A helical minibinder against an ABM domain protein

The binder covered a helical stretch of its target, an ABM domain-containing protein from Micromonosporaceae, along with the loop that follows it. This surface mixed hydrophobic side chains with charged ones, and the binder, a minibinder of 82 residues, met it mainly with its fourth helix.

Target sequence: MLTLINEFTVTGDVDEFLAVLEDFNKYMSTQPGSGGYRLLRSTRRPGVFVELADWESAEAHQAAVRSEGFLPLVARLRPLVEKSVPDLYETLRVEETVAG

Starting binder sequence: SMWKEVIEAARDNPELREDLEEIRSLMRRLRKADKKGVKEIIEELEAAYYKLKEENEEEGNENVEEVLEDLDYYLSIMRYFD

Here is the predicted structure of the unmutated complex.
Amino acid sequence: MLTLINEFTVTGDVDEFLAVLEDFNKYMSTQPGSGGYRLLRSTRRPGVFVELADWESAEAHQAAVRSEGFLPLVARLRPLVEKSVPDLYETLRVEETVAG
Amino acid sequence: SMWKEVIEAARDNPELREDLEEIRSLMRRLRKADKKGVKEIIEELEAAYYKLKEENEEEGNENVEEVLEDLDYYLSIMRYFD
Repeated sequence: MLTLINEFTVTGDVDEFLAVLEDFNKYMSTQPGSGGYRLLRSTRRPGVFVELADWESAEAHQAAVRSEGFLPLVARLRPLVEKSVPDLYETLRVEETVAG
Repeated sequence: SMWKEVIEAARDNPELREDLEEIRSLMRRLRKADKKGVKEIIEELEAAYYKLKEENEEEGNENVEEVLEDLDYYLSIMRYFD
């Protein structure tokens, strides 16, 4: 399980960004190997958001990026944000609070 | 249908239309590619992107410019996973 991290600096309308990103994440959630996502907003930097999305493998994420629905969603998102490049991370440690 | 709209907007310029159709075809090939074929198709797509960009510098078609910006963003993502 890998985590995709993408930071967005919103330059357009924030409500439109949130709506477009919701559609983007719904689409990506239908792709093979998608593991879900969280959207975070910076408490200190206005207009900065971070997406954390889980993928079973790099190959699964790459296939989703190549899929037919991806580019049209990029076209809707691009005008609203500064260009950013996501990164894939390995989980090295998870702390469980109810290990039983 | 972003392709239908931009290709229709370029219908009076056969060279732009042909370049757009090539990119559309490359996108279809990319969706169906296995791991071995992806790198070559991305290289072809980058070449086609720059060809379209150069051609549109003279024409100044706004619909084509939007597609060029979308492709630039997309290609930056694709090269990251290289």

Every structure and outcome described here was computed, and none was checked by experiment. Each design was compared with the parent sequence, meaning the best design up to that point.

The first design changed binder Met2 to Phe. The methionine, in the first helix, lay against target Leu71. The mutation rendered the binder more potent in predicted binding, and it entered the parent sequence. Phenylalanine kept Leu71 and also reached target Pro72 and Ala75, so its broad ring probably covered this nonpolar patch more fully.

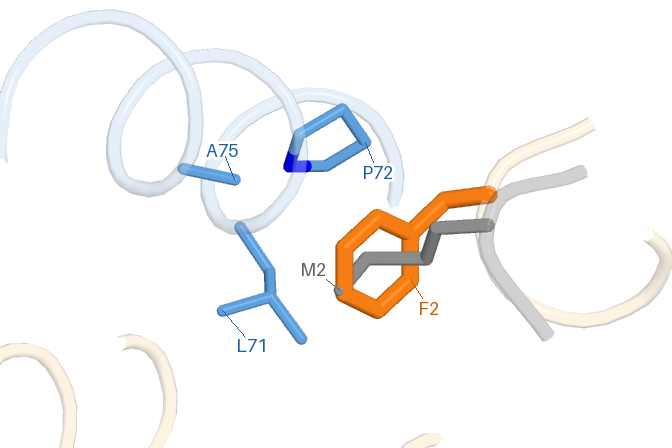
Binder Met2 to Phe beside target Leu71, Pro72 and Ala75, with the old side chain gray, the new one orange and target residues blue. Dashes in these pictures mark polar contacts in a single prediction; the discussion ignores those that don't recur across predictions.

Next came binder Tyr73 to Ser, in the fourth helix. The tyrosine rested on target Val74, Arg78, Val81 and Lys83 and hydrogen-bonded to Ser84. The parent sequence remained by far the better predicted binder. Serine touched only Arg78, and elsewhere binder Leu30 lost its backbone hydrogen bond to target Arg66 while binder Phe81 lost its packing on target Gln62. In this parent, the loss of the ring may have unsettled the wider interface.

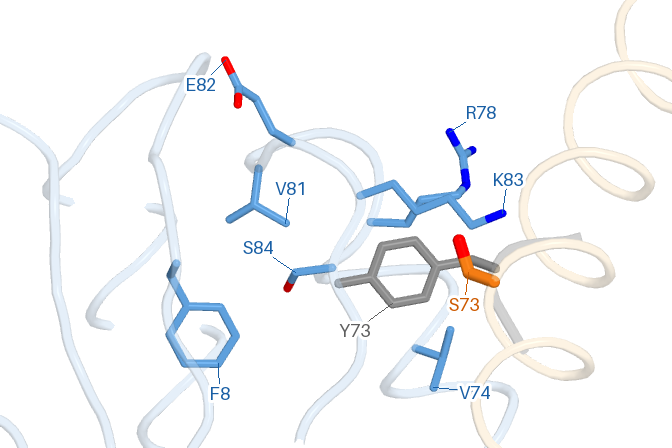
Binder Tyr73 to Ser, with target Val74, Arg78, Val81, Lys83 and Ser84.

Binder Tyr73 to Asp replaced the same ring, which lay between target valines and basic residues, with a short acid. This was predicted to impair binding greatly and was not kept. Aspartate touched target Arg78 and formed a salt bridge with Lys83, but it left the valines, and the same distant contacts disappeared. The charge pair apparently did not compensate in this setting.

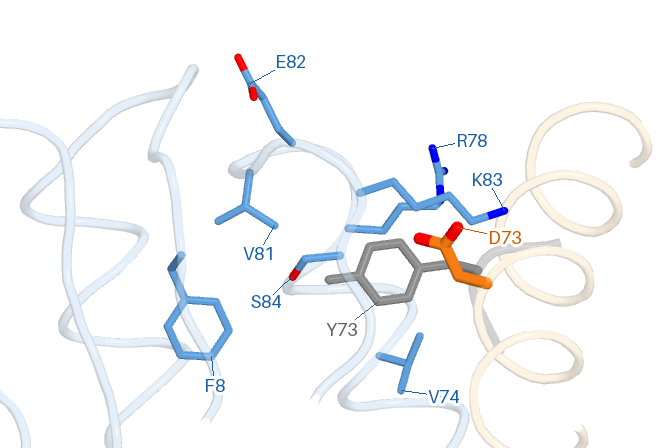
Binder Tyr73 to Asp, with target Val74, Arg78, Val81, Lys83 and Ser84.

Binder Tyr73 to Met was combined with Ser76 to Asn. The tyrosine had the contacts already described, while the serine only grazed target Lys83 and Val85. In this variant the modelled hold on the target was weaker, so the parent sequence stayed. Methionine retained target Val74 and Arg78, asparagine found no lasting partner, and the same distant contacts were lost again. Partial nonpolar cover may have softened the loss, though the mutations were not separated.

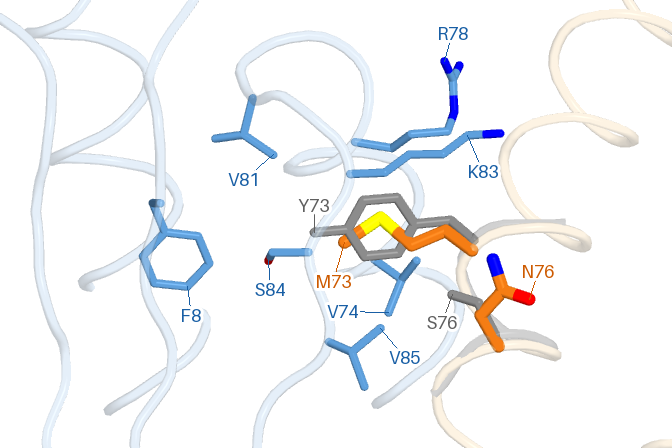
Binder Tyr73 to Met, with target Val74, Arg78, Val81, Lys83 and Ser84.

In the second helix, binder Arg31 to Ala shortened a side chain that lay on target Ser67 and Glu68. Set against the parent sequence, the variant was a stronger predicted binder, and it became the new parent. Alanine touched only Ser67. Binder Leu71 gained packing on the target's own Leu71, and binder Tyr74 on target Val65, although the Leu30 hydrogen bond was lost. A small residue may have let the neighboring hydrophobic surfaces settle together.

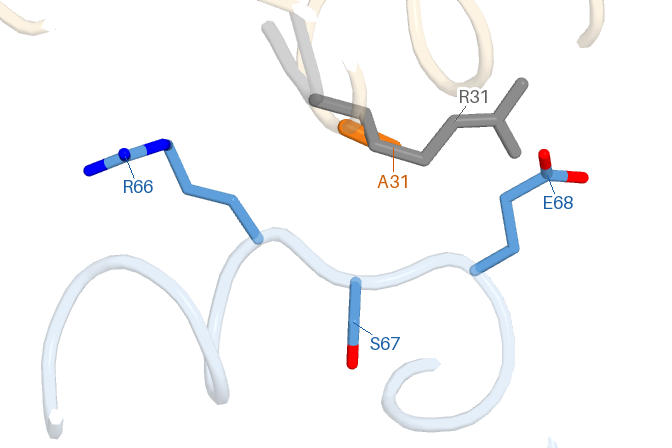
Binder Arg31 to Ala, with target Arg66, Ser67 and Glu68.

Binder Asp70 to Glu was paired with Phe81 to Met. The aspartate touched target Ala75 and formed a salt bridge with Arg78. The phenylalanine lay against target His61, Gln62, Pro86, Asp87 and Leu88, with a backbone hydrogen bond to Gln62. The computed verdict was a large loss, and both mutations were dropped. Glutamate touched Ala75 and Arg78 without the salt bridge, while methionine kept the backbone bond but packed only on Gln62 and Val65. Binder Phe2 also slipped off target Leu71. Either the broken charge pair or the missing ring could have been responsible.

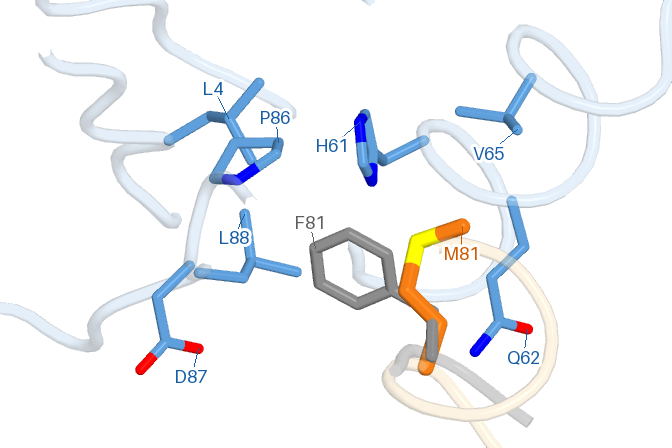
Binder Phe81 to Met, with target His61, Gln62, Val65, Pro86, Asp87 and Leu88.

The following design changed binder Glu69 to Lys and Tyr80 to Ile. The glutamate formed a salt bridge with target Arg78, and the tyrosine lay on target Val85 and Asp87, hydrogen-bonding to the latter. Together the mutations made the binder more potent in the prediction, and both were carried forward. Lysine still touched Arg78, and isoleucine packed on target Pro86. Binder Leu30 and Ala33 gained backbone hydrogen bonds to target Arg66, while binder Phe81 gave up its backbone bond and its contacts with target Pro86 and Leu88. The binder seemed to have reseated itself, though neither mutation could be credited alone.

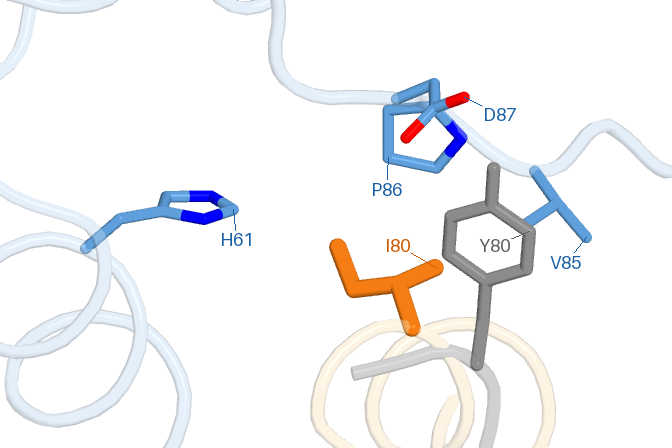
Binder Tyr80 to Ile, with target His61, Val85, Pro86 and Asp87.

Binder Lys69 to Asp then returned an acid to the position that lay against target Arg78. The parent sequence was roughly matched as a predicted binder and was retained. Aspartate formed a salt bridge with Arg78 to no evident benefit, perhaps because binder Glu66 and Asp70 already paired with that arginine.

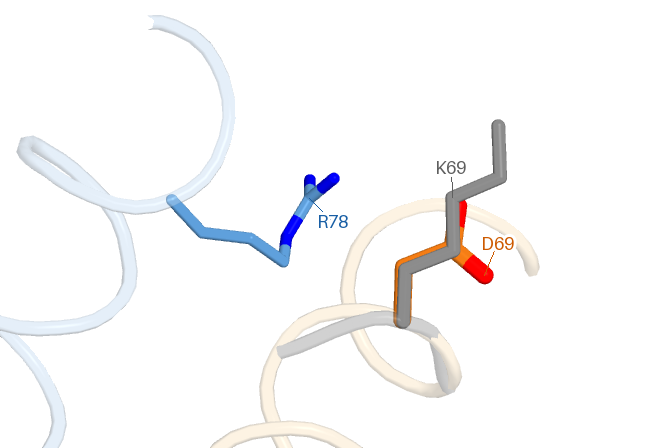
Binder Lys69 to Asp, with target Arg78.

Binder Lys69 to Leu put an uncharged side chain at the same contact with target Arg78. It made little difference to predicted binding and was not adopted. Leucine also lay against the arginine. Since basic, acidic and nonpolar residues fared alike, charge here probably mattered little.

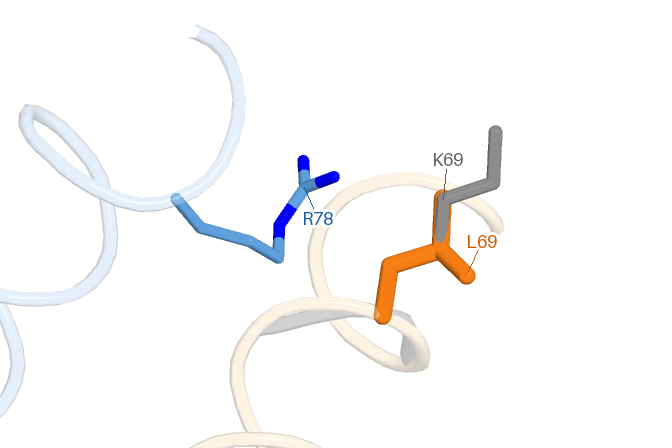
Binder Lys69 to Leu, with target Arg78.

Binder Phe2 to Tyr and Tyr74 to Phe added a hydroxyl to one ring and removed it from another. Phe2 covered target Leu71, Pro72 and Ala75, while Tyr74 packed on target Val65, Phe70 and Leu71 and hydrogen-bonded to the Val65 backbone. The variant's computed hold was essentially unchanged, and the parent sequence stood. Both rings kept their packing partners, and Phe74 added target Arg66 while losing the hydrogen bond. The rings probably mattered more than the hydroxyls, unless opposing effects cancelled.

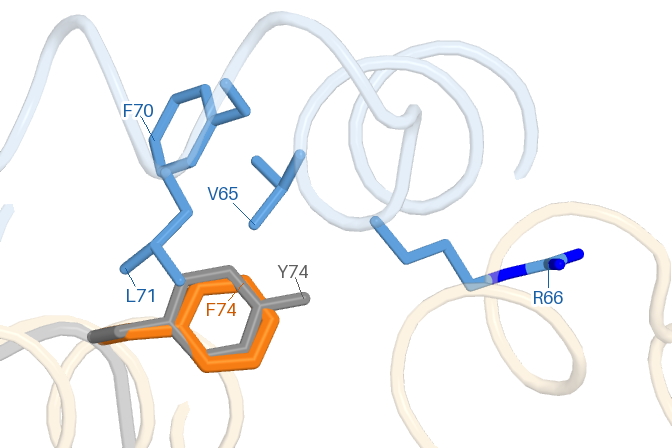
Binder Tyr74 to Phe, with target Val65, Arg66, Phe70 and Leu71.

Binder Tyr73 to Asp was tried again, now in a parent carrying Ala31, Lys69 and Ile80. The tyrosine still touched target Val74, Arg78, Val81 and Lys83 and bonded to Ser84. Set against this parent, the variant was an about equivalent predicted binder and was not kept. Aspartate touched only Arg78, and binder Lys69 came close to that like-charged residue. These contacts did not explain why a formerly costly mutation was tolerated. The intervening mutations may have made the interface less dependent on the tyrosine.

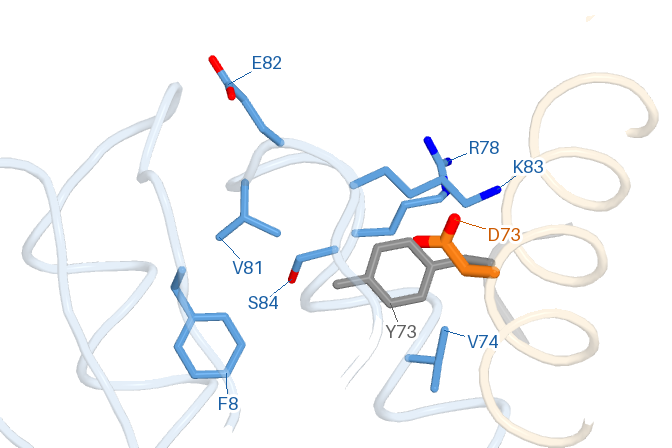
Binder Tyr73 to Asp in the later parent, with target Val74, Arg78, Val81, Lys83 and Ser84.

In the third helix, binder Val38 to Asp altered a residue that packed on target Arg66. The modelled result was a loss, and valine stayed. Aspartate made a salt bridge with Arg66, but the arginine's hydrogen bonds to the backbone of binder Leu30 and Ala33 vanished. The acid may have drawn the arginine away from a more favorable arrangement.

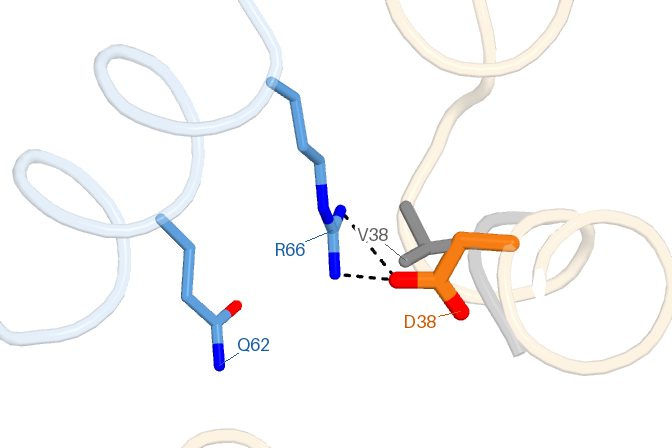
Binder Val38 to Asp, with target Gln62 and Arg66.

Binder Phe2 to Leu came with Ala31 to Leu. The ring covered target Leu71, Pro72 and Ala75, and the alanine touched target Ser67. The pair rendered the binder much less potent in predicted binding and was discarded. Leu2 made no steady contact, whereas Leu31 reached target Ser67 and Glu68, as arginine once had. Hydrogen bonds from binder Tyr73 to target Ser84 and from binder Ser76 to target Lys83 also went. Both an uncovered patch and renewed bulk at position 31 were plausible causes.

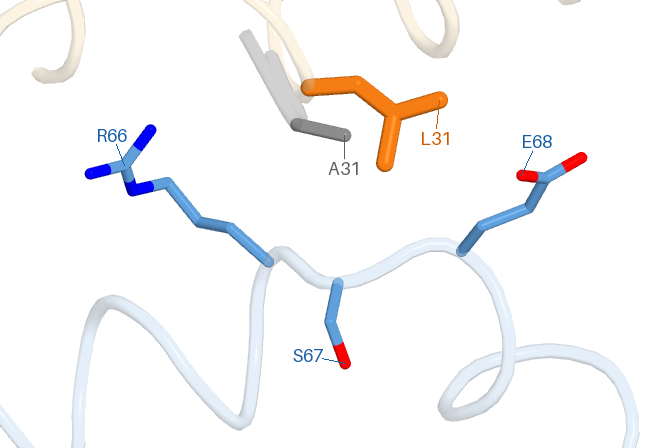
Binder Ala31 to Leu, with target Arg66, Ser67 and Glu68.

Binder Phe81 to Glu replaced a ring that now lay on target His61, Gln62 and Val65. The parent sequence was predicted to remain the better binder and was kept. Glutamate hydrogen-bonded to His61 and touched Gln62 but left Val65, and the binder's Ala33 and Tyr73 lost their hydrogen bonds. A polar contact was apparently a poor exchange for aromatic packing.

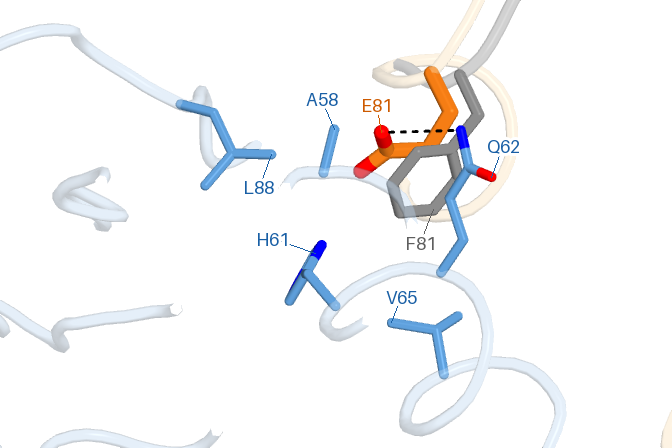
Binder Phe81 to Glu, with target His61, Gln62, Val65 and Leu88.

Binder Ala33 to Met, in a loop, accompanied Glu66 to Leu, in the fourth helix. The alanine's backbone bonded to target Arg66, and the glutamate formed a salt bridge with target Arg78. The pair was predicted to impair binding and was set aside. Methionine preserved the backbone bond, but leucine scarcely reached Arg78. Binder Lys35 lost its salt bridge to target Glu59, and binder Tyr73 and Tyr74 lost their hydrogen bonds. Removing the acid may have contributed, although it was not tested alone.

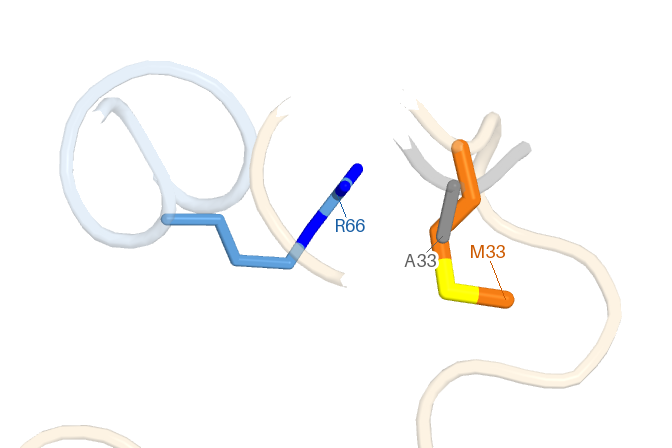
Binder Ala33 to Met, with target Arg66.

Binder Lys35 to Asp reversed the charge of a third-helix residue that formed a salt bridge with target Glu59. The variant's predicted hold was about the same, and lysine was retained. Aspartate paired with target Arg66 instead, so one salt bridge probably stood in for the other.

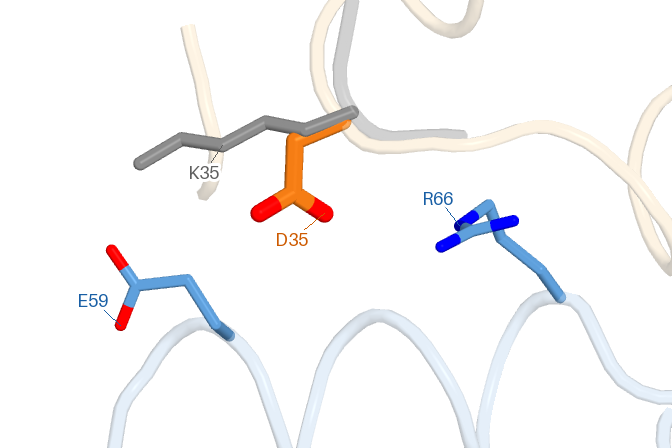
Binder Lys35 to Asp, with target Glu59 and Arg66.

The best design overall carried Met2 to Phe, Arg31 to Ala, Glu69 to Lys and Tyr80 to Ile. Its interface was modelled with confidence, and it was predicted to bind far better than the starting design.

Final binder sequence: SFWKEVIEAARDNPELREDLEEIRSLMRRLAKADKKGVKEIIEELEAAYYKLKEENEEEGNENVEEVLKDLDYYLSIMRIFD

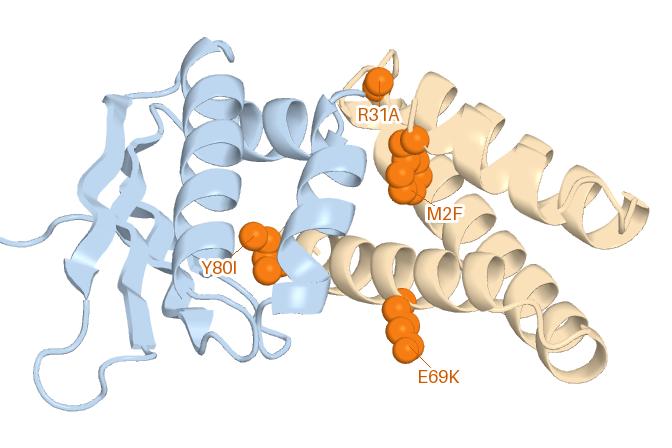
The final complex, with the target pale blue, the binder pale orange and the side chains that differ from the start as orange spheres.

The predictions favored a binder that covered the target's nonpolar patches with rings: an aromatic residue at position 2 over target Leu71, Pro72 and Ala75, another at 74 over Val65, Phe70 and Leu71, and phenylalanine at 81 against His61, Gln62 and Val65. Tyrosine was the safest choice at binder position 73, although its importance depended on the parent. Binder Met27, Ile77 and Met78 completed the hydrophobic contact but were never varied, and Ile80 on target Pro86 was favored in company with Lys69.

Around this core, the predictions favored a small residue at binder position 31, and valine at 38 with target Arg66 free to bond to the binder's backbone. Binder Glu66 and Asp70 appeared worth keeping beside target Arg78, though each was changed only alongside another mutation, while positions 35 and 69 tolerated either charge. The changes to avoid were an acid at 38 or 81 and, less certainly, bulk at 31 or loss of the ring at 2. No design that gave up nonpolar packing for a new salt bridge or hydrogen bond improved predicted binding.